# Designing a minibinder for phosphopantetheine adenylyltransferase

A tyrosine juts from a helix of the target, phosphopantetheine adenylyltransferase from *Bdellovibrio bacteriovorus*, into its interface with a 73-residue minibinder. All structures and binding effects described here are computed, not measured.

Target sequence: MSKIAVYPGSFDPITMGHVDIINRISPLYDEVIVLVAQSSQKQSMFSVEERKTLIEKALSHLKNVKVDIFGGLTVEYMKKAKAQVIVRGLRAVSDFEYEMTMANMNRKLAPDFETLLVFASPEFYYISSRGVKEVAINGGALKGLVPDVVVEAMENKIRK

Starting binder: MKTPEEEFLDSIEALLDDPEGTKPVKDLDGEEVNLNLREVAQNLTDIDPDELTPEELELFKRVLYKAWDKMNQ

Predicted starting complex, target first:
Amino acid sequence: MSKIAVYPGSFDPITMGHVDIINRISPLYDEVIVLVAQSSQKQSMFSVEERKTLIEKALSHLKNVKVDIFGGLTVEYMKKAKAQVIVRGLRAVSDFEYEMTMANMNRKLAPDFETLLVFASPEFYYISSRGVKEVAINGGALKGLVPDVVVEAMENKIRK
Amino acid sequence: MKTPEEEFLDSIEALLDDPEGTKPVKDLDGEEVNLNLREVAQNLTDIDPDELTPEELELFKRVLYKAWDKMNQ
Repeated sequence: MSKIAVYPGSFDPITMGHVDIINRISPLYDEVIVLVAQSSQKQSMFSVEERKTLIEKALSHLKNVKVDIFGGLTVEYMKKAKAQVIVRGLRAVSDFEYEMTMANMNRKLAPDFETLLVFASPEFYYISSRGVKEVAINGGALKGLVPDVVVEAMENKIRK
Repeated sequence: MKTPEEEFLDSIEALLDDPEGTKPVKDLDGEEVNLNLREVAQNLTDIDPDELTPEELELFKRVLYKAWDKMNQ
């Protein structure tokens, strides 16, 4: 049976914080699915198709990662994909009590799979998609906060 | 002015505080829906905190913990 992990999120855009976590979990699984939420695109910087393309380019160094777009609930996707693990990152936007509550709630909703909580590397702990968008709007440097392909894409969005 | 996330979370909190448990919830697309507690939990677990403001995040945590408490009654 293939060991499949799912990493759900908005990824608007994918950041080096996300890449760090995916790099660290990829060797542990036969497949990692980066799951882009299709619901509510209001106030998003990138369309779901743009996000998928950027994620694919950013993660092209990993052979066992695929990107999917899904409009339903993550738990439904997990069953469809026969995935065993939801991946979550512990970063500055969350704390242990919050993540424990999320993991317990998910277990109650779908007892067939587990939550893997991955600690962010120190250099990426404070990076979030919202924070990166704020840096970009204020003319700050994006290199090192997001993948290089995302730097160019964000600069193009702001110029327009 | 409230974001769609704030309006959604406010309506969930109102539902959780409602003794009859029948208030409709305004979803992220602005549509009113009726959600049971399981559906509330499913929607809450799909919110990505990476996009939330600090104010939205604090509201989200409060609503999340309230929903969890209800699920364990």

That tyrosine is Tyr98. Below, mutated residues always belong to the binder, and the partners they touch belong to the target. Each mutant is built from the best design so far and compared with it.

## The helical face and the connecting loop

Tyr65 lies against Glu97, Tyr98 and Thr101, while Pro54 has no steady partner. With arginine in place of Pro54 and glutamine in place of Tyr65, would the complex be more or less stable?

Far less stable, by prediction. Arg54 hydrogen-bonds to Ser94, but Gln65 only grazes Thr101. Lost ring packing may contribute.

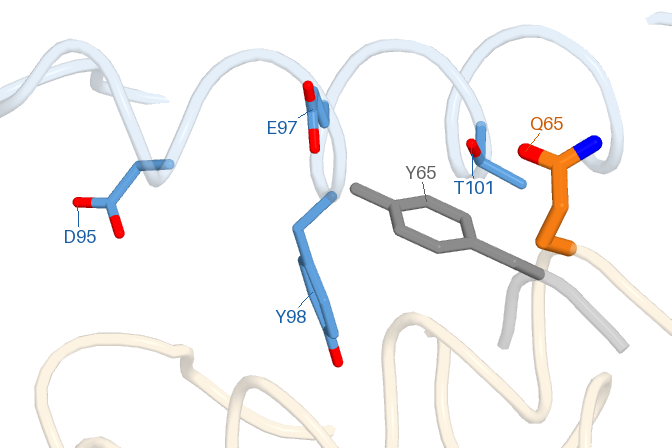
Glutamine (orange) in place of Tyr65 (gray), with target Glu97, Tyr98 and Thr101 (blue). The close-ups each come from a single predicted structure, whose polar contacts are dashed; the text goes by what most predictions agree on, which may be fewer bonds.

Asp46 touches Leu73 and hydrogen-bonds to Thr74. Is glutamate in place of Asp46, with phenylalanine in place of Tyr65, an upgrade or a downgrade?

A predicted upgrade, and both mutations are kept. Glu46 retains the bonds and adds packing against Thr74, which may help. Phe65 preserves the ring contacts but loses tyrosine's hydrogen bond to the Tyr98 backbone.

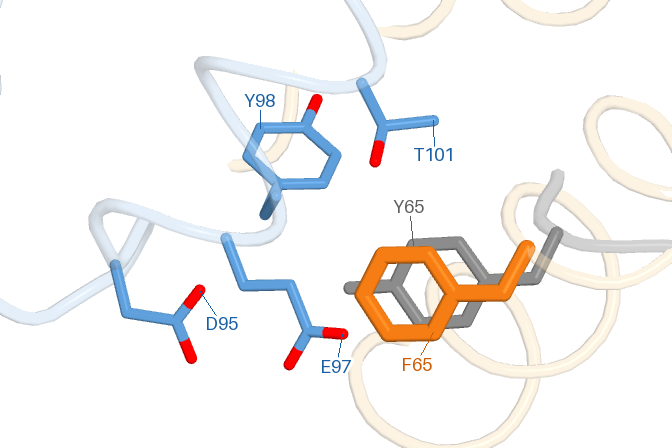
Phenylalanine in place of Tyr65, with target Glu97, Tyr98 and Thr101.

Pro49 rests on Val93 and Tyr98, while Pro4 makes no lasting contact. Should glutamate in place of Pro4 and methionine in place of Pro49 weaken binding?

Yes, predicted binding is far worse, and no reliable pose emerges. Losing proline's rigidity is one possible cause.

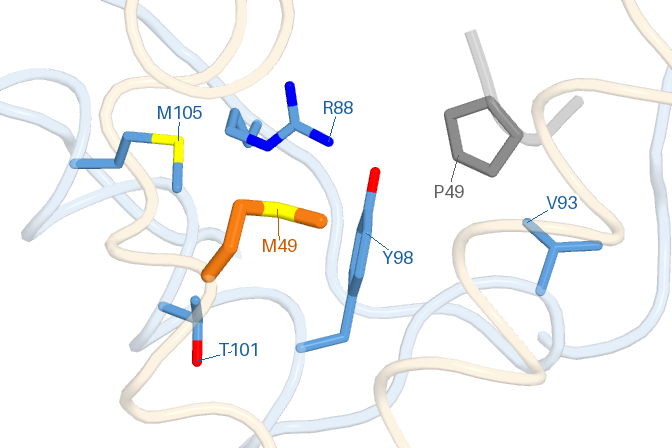
Methionine in place of Pro49, overlaid on the earlier pose near target Val93 and Tyr98.

Glu51 touches Ser10 and pairs with Lys133 near the like-charged Asp12, while Leu57 touches Val93. How does arginine in place of Glu51, with lysine in place of Leu57, stack up?

Roughly level in the model. Arg51 makes only glancing contacts, and Lys57 meets Tyr98 near the positive Arg91. Relief from one repulsion may offset the new one and the lost salt bridge.

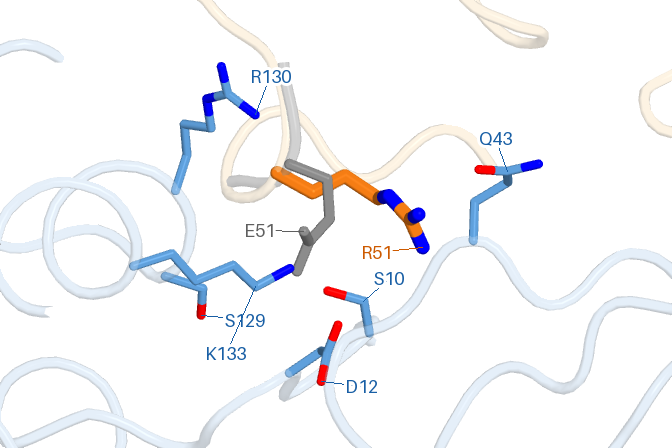
Arginine in place of Glu51, with target Ser10, Asp12 and Lys133.

Thr45 sits against Met102, Met105 and Asn106, and Glu46 holds Thr74. What happens with valine in place of Thr45 and asparagine in place of Glu46?

Predicted binding improves, and both mutations carry forward. Val45 keeps the same neighbors, while Asn46 bonds to Thr74 and the Gly72 backbone. Either a nonpolar side chain among methionines or the added bond could explain the gain.

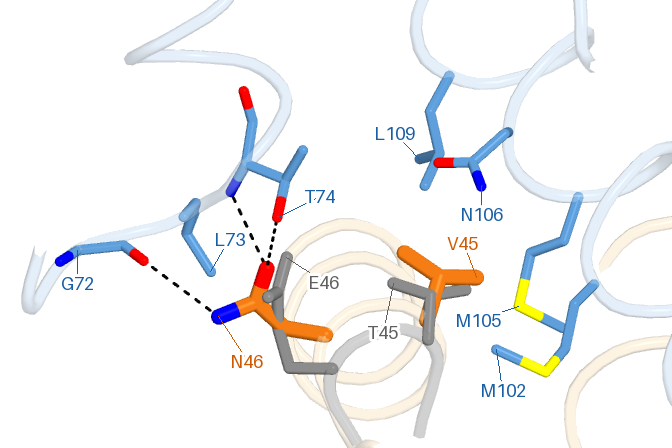
Valine in place of Thr45 and asparagine in place of Glu46, with target Gly72, Thr74, Met102 and Met105.

## The binder's aromatic patch and polar contacts

Trp68 covers Thr101, Asn104, Met105 and Lys108, beside Phe65 on Tyr98. Would glutamate in place of Phe65 and glutamine in place of Trp68 make the complex more or less stable?

Less stable, as modelled. Gln68 touches only Thr101, and Glu65 approaches the negative Glu97. Reduced packing and repulsion are both plausible causes.

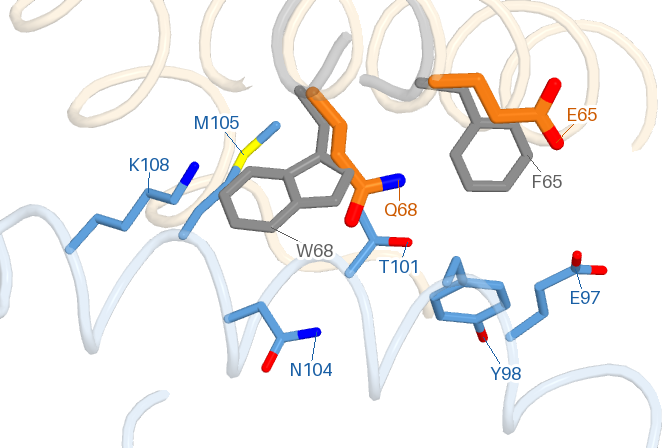
Glutamate in place of Phe65 and glutamine in place of Trp68, with target Glu97, Thr101 and Met105.

Asn46 bonds to Gly72 and Thr74, and Glu51 pairs with Lys133. Is isoleucine in place of Asn46, with serine in place of Glu51, an upgrade or a downgrade?

A large predicted downgrade, with the binder's placement uncertain. Isoleucine's side chain cannot form hydrogen bonds, which may matter here.

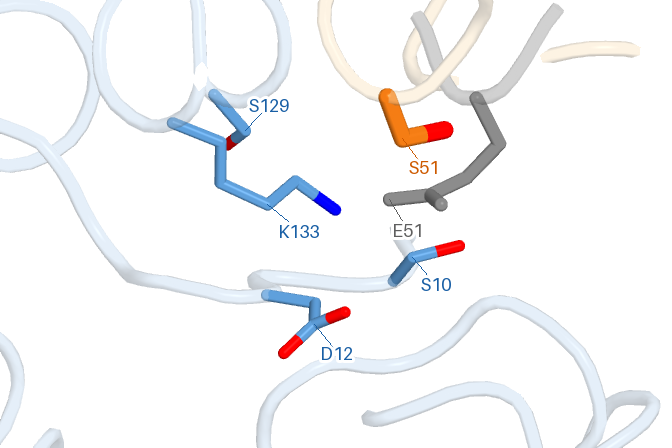
Serine in place of Glu51, overlaid on the earlier pose near target Ser10 and Lys133.

Pro49 touches Tyr98 and Met102, and Phe65 spans Glu97, Tyr98 and Thr101. Should a mutant with threonine in place of Pro49 and aspartate in place of Phe65 bind worse?

No, it is expected to bind about equally. Asp65 merely brushes Thr101, but Thr49 hydrogen-bonds to Arg88, and binder Glu5 pairs with target Lys42. These gains may compensate for the missing ring.

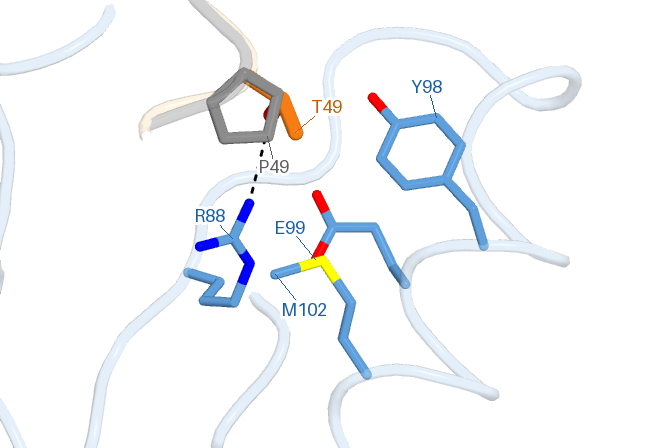
Threonine in place of Pro49, with target Arg88 and Tyr98.

Phe60 leans on Met102, while Glu5 has no steady partner. How does glutamine in place of Glu5, with glycine in place of Phe60, compare?

It falls far behind in prediction, without a dependable pose. Glycine removes a large nonpolar side chain and may destabilize the binder's third helix.

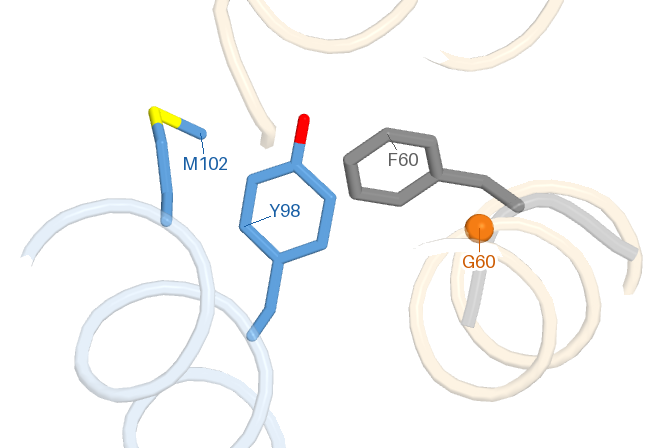
Glycine in place of Phe60, with target Tyr98 and Met102.

## Around the binder's acidic loop

Asp50 forms a salt bridge with Arg91, and Met71 contacts Met105, Lys108 and Leu109. What happens with lysine in place of Asp50 and leucine in place of Met71?

Predicted binding deteriorates sharply. Leu71 keeps methionine's contacts, whereas Lys50 meets Arg91 without a salt bridge, making charge reversal the likelier cause.

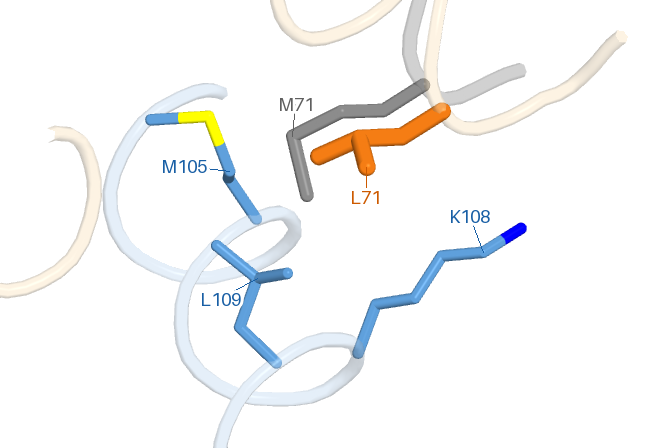
Leucine in place of Met71, with target Met105, Lys108 and Leu109.

Asn43 skims Leu73, and Glu51 pairs with Lys133. With tryptophan in place of Asn43 and lysine in place of Glu51, is the complex more or less stable?

Less stable, by computation. Trp43 finds no steady partner, and Lys51 trades the salt bridge for a backbone bond to Arg130. Arginine was tolerated at position 51 in another pairing, so charge alone is a doubtful explanation.

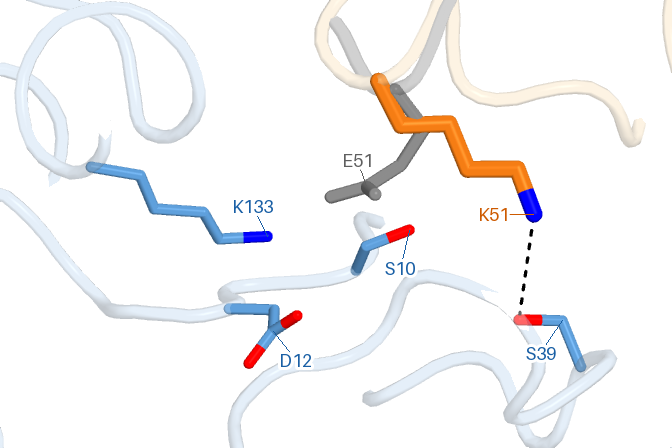
Lysine in place of Glu51, with target Asp12 and Lys133.

Leu44 scarcely reaches Met102, and Asp50 pairs with Arg91. Is phenylalanine in place of Leu44, with leucine in place of Asp50, an upgrade or a downgrade?

A steep predicted downgrade, with no trustworthy pose. Losing the salt bridge is again suspect, though the bulkier Phe44 could also disturb the fold.

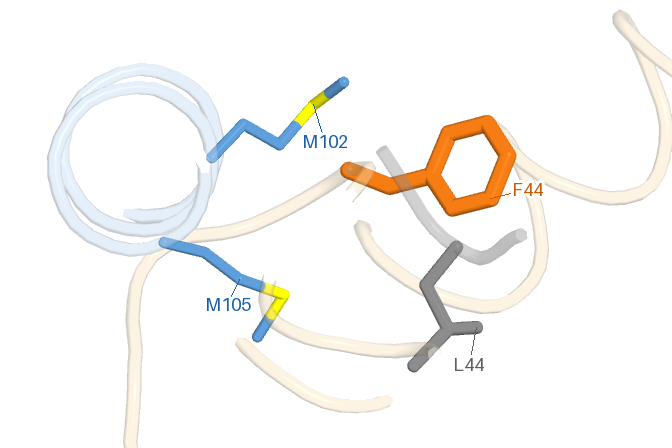
Phenylalanine in place of Leu44, overlaid on the earlier pose near target Met102 and Met105.

## Beside target Tyr98

Leu52 brushes Arg130, and Phe65 covers Glu97, Tyr98 and Thr101. Should glutamate in place of Leu52 and threonine in place of Phe65 weaken binding?

Yes, predicted binding is far worse, and the pose is unresolved. An earlier mutant coped without this ring, so the new charge at position 52 may share the blame.

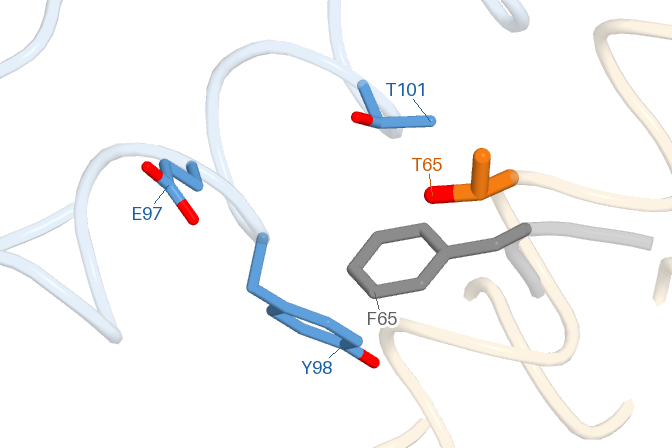
Threonine in place of Phe65, with target Glu97, Tyr98 and Thr101.

Phe65 still covers that patch, and Glu5 lacks a regular contact. How does methionine in place of Glu5, with tyrosine in place of Phe65, stack up?

Ahead in predicted binding, so both mutations stay. Tyr65 regains its bond to the Tyr98 backbone, and binder Leu52 gains a backbone bond to target Arg130. These bonds may help, although Met5, which has no steady contact, cannot be ruled out.

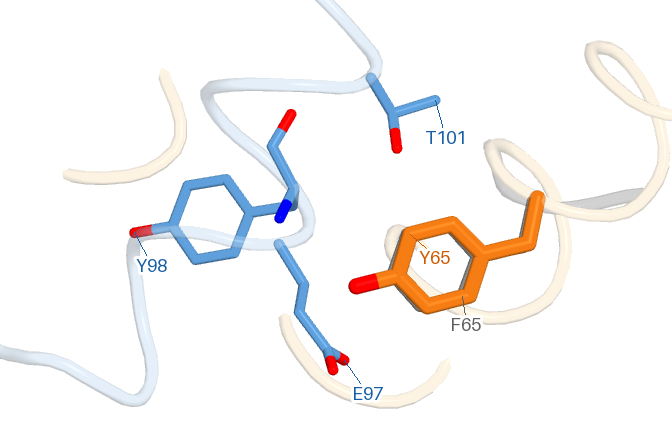
Tyrosine in place of Phe65, with target Glu97, Tyr98 and Thr101.

## Along the binder's second helix

Asp29 hydrogen-bonds to Ser40, while Arg38 lies against Leu109 and bonds to its backbone. What happens with leucine in place of Asp29 and tyrosine in place of Arg38?

Predicted binding stays level. Both hydrogen bonds disappear while Tyr38 still touches Leu109, suggesting that those bonds add little.

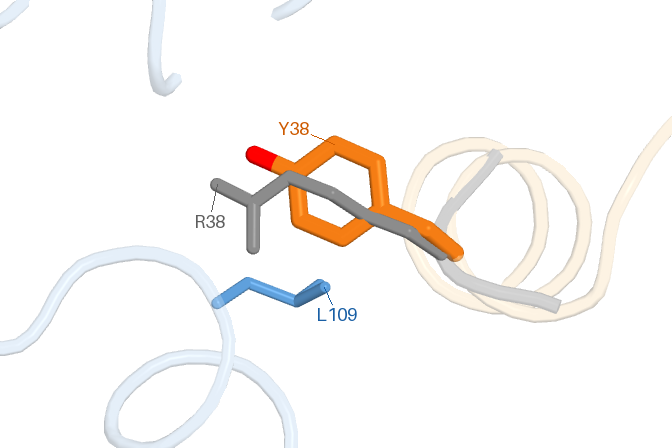
Tyrosine in place of Arg38, with target Leu109.

Leu28 grazes Gln41, and Arg38 holds Leu109. Would tyrosine in place of Leu28 and phenylalanine in place of Arg38 make the complex more or less stable?

About equally stable in the model. Tyr28 has no lasting contact, and Phe38 rests on Leu109, where packing again appears sufficient.

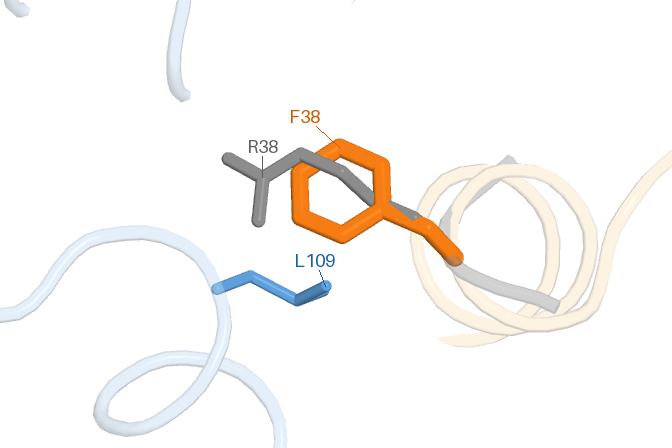
Phenylalanine in place of Arg38, with target Leu109.

Arg38 meets Leu109, and Asn46 bonds to Gly72 and Thr74. Is tyrosine in place of Arg38, with leucine in place of Asn46, an upgrade or a downgrade?

A large predicted downgrade. The binder shifts, Leu46 moves against Pro8 and Ala37, and Tyr38 loses steady contact. Since Tyr38 was tolerated before, losing asparagine's hydrogen bonds is the likelier cause.

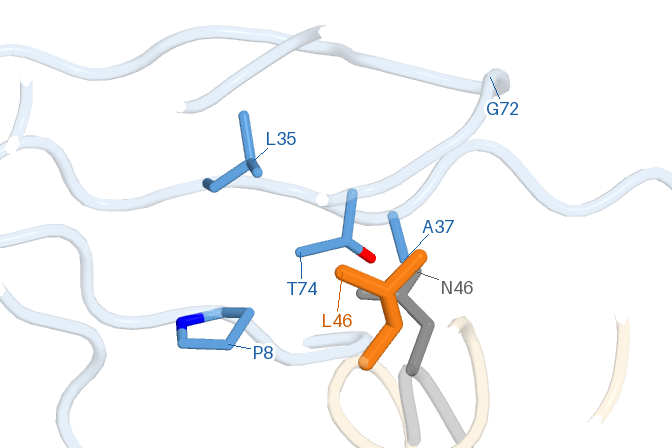
Leucine in place of Asn46, with the old binder overlaid on the new pose near target Pro8, Ala37 and Thr74.

Ala41 nestles against Met105 and Leu109, and Phe60 against Met102. Should a mutant with phenylalanine in place of Ala41 and tyrosine in place of Phe60 bind worse?

Yes, far worse by prediction. Phe41 retains only Met105, and Tyr60 leaves Met102 to hydrogen-bond with Tyr98. Crowding at position 41 or the added hydroxyl may upset the fit.

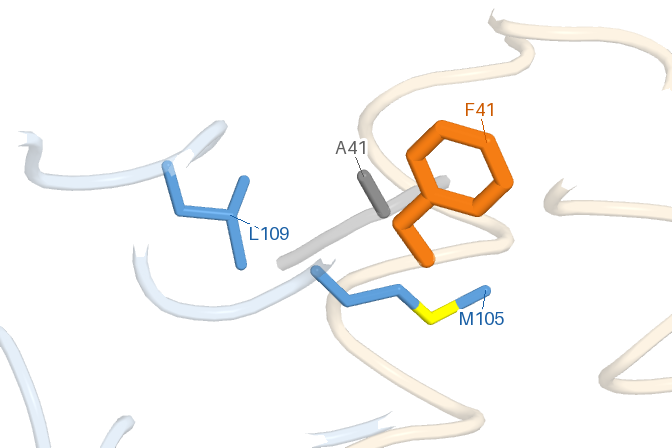
Phenylalanine in place of Ala41, with target Met105 and Leu109.

Val45 touches Met105 and Asn106, while Asn46 bonds to Gly72 and Thr74. How does threonine in place of Val45, with aspartate in place of Asn46, compare?

Roughly level, as computed. Thr45 adds a hydrogen bond to Asn106, while Asp46 keeps Thr74 but loses Gly72, perhaps an even trade.

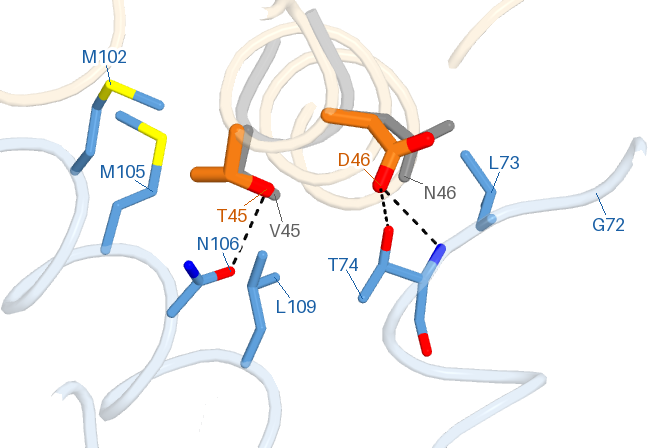
Threonine in place of Val45 and aspartate in place of Asn46, with target Gly72, Thr74 and Asn106.

## The whole interface

The best design overall: MKTPMEEFLDSIEALLDDPEGTKPVKDLDGEEVNLNLREVAQNLVNIDPDELTPEELELFKRVLYKAWDKMNQ

It carries methionine in place of Glu5, valine in place of Thr45 and asparagine in place of Asp46, and is predicted to bind far better than the start. Yet restoring positions 45 and 46 changes little, and Met5 has no steady partner, so the contacts do not explain the size of the gain.

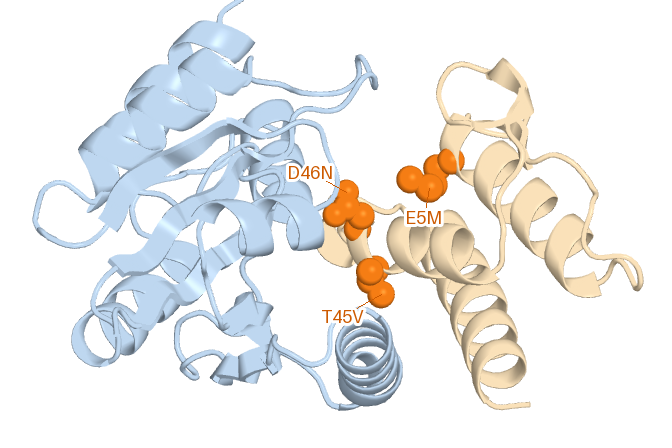
The final complex, with the target pale blue, the binder pale orange and side chains that differ from the start as orange spheres.

The predictions favor nonpolar cover for the target helix running through Tyr98, Met102, Met105 and Leu109. On the binder, that means a small Ala41, valine or threonine at 45, and Phe60 and Trp68, alongside the untested Leu64. An aromatic ring suits position 65, though it is not indispensable. The favored polar anchors are a hydrogen-bonding side chain at 46, such as asparagine or aspartate, facing target Thr74, and aspartate at 50, facing target Arg91. Binder position 38 appears more forgiving.

Because the mutations come in pairs, these assignments remain inferences. The predictions argue against nonpolar residues at binder position 46, losing the negative charge at 50, bulk at 41, glycine at 60, and removing the rings at 65 and 68 together.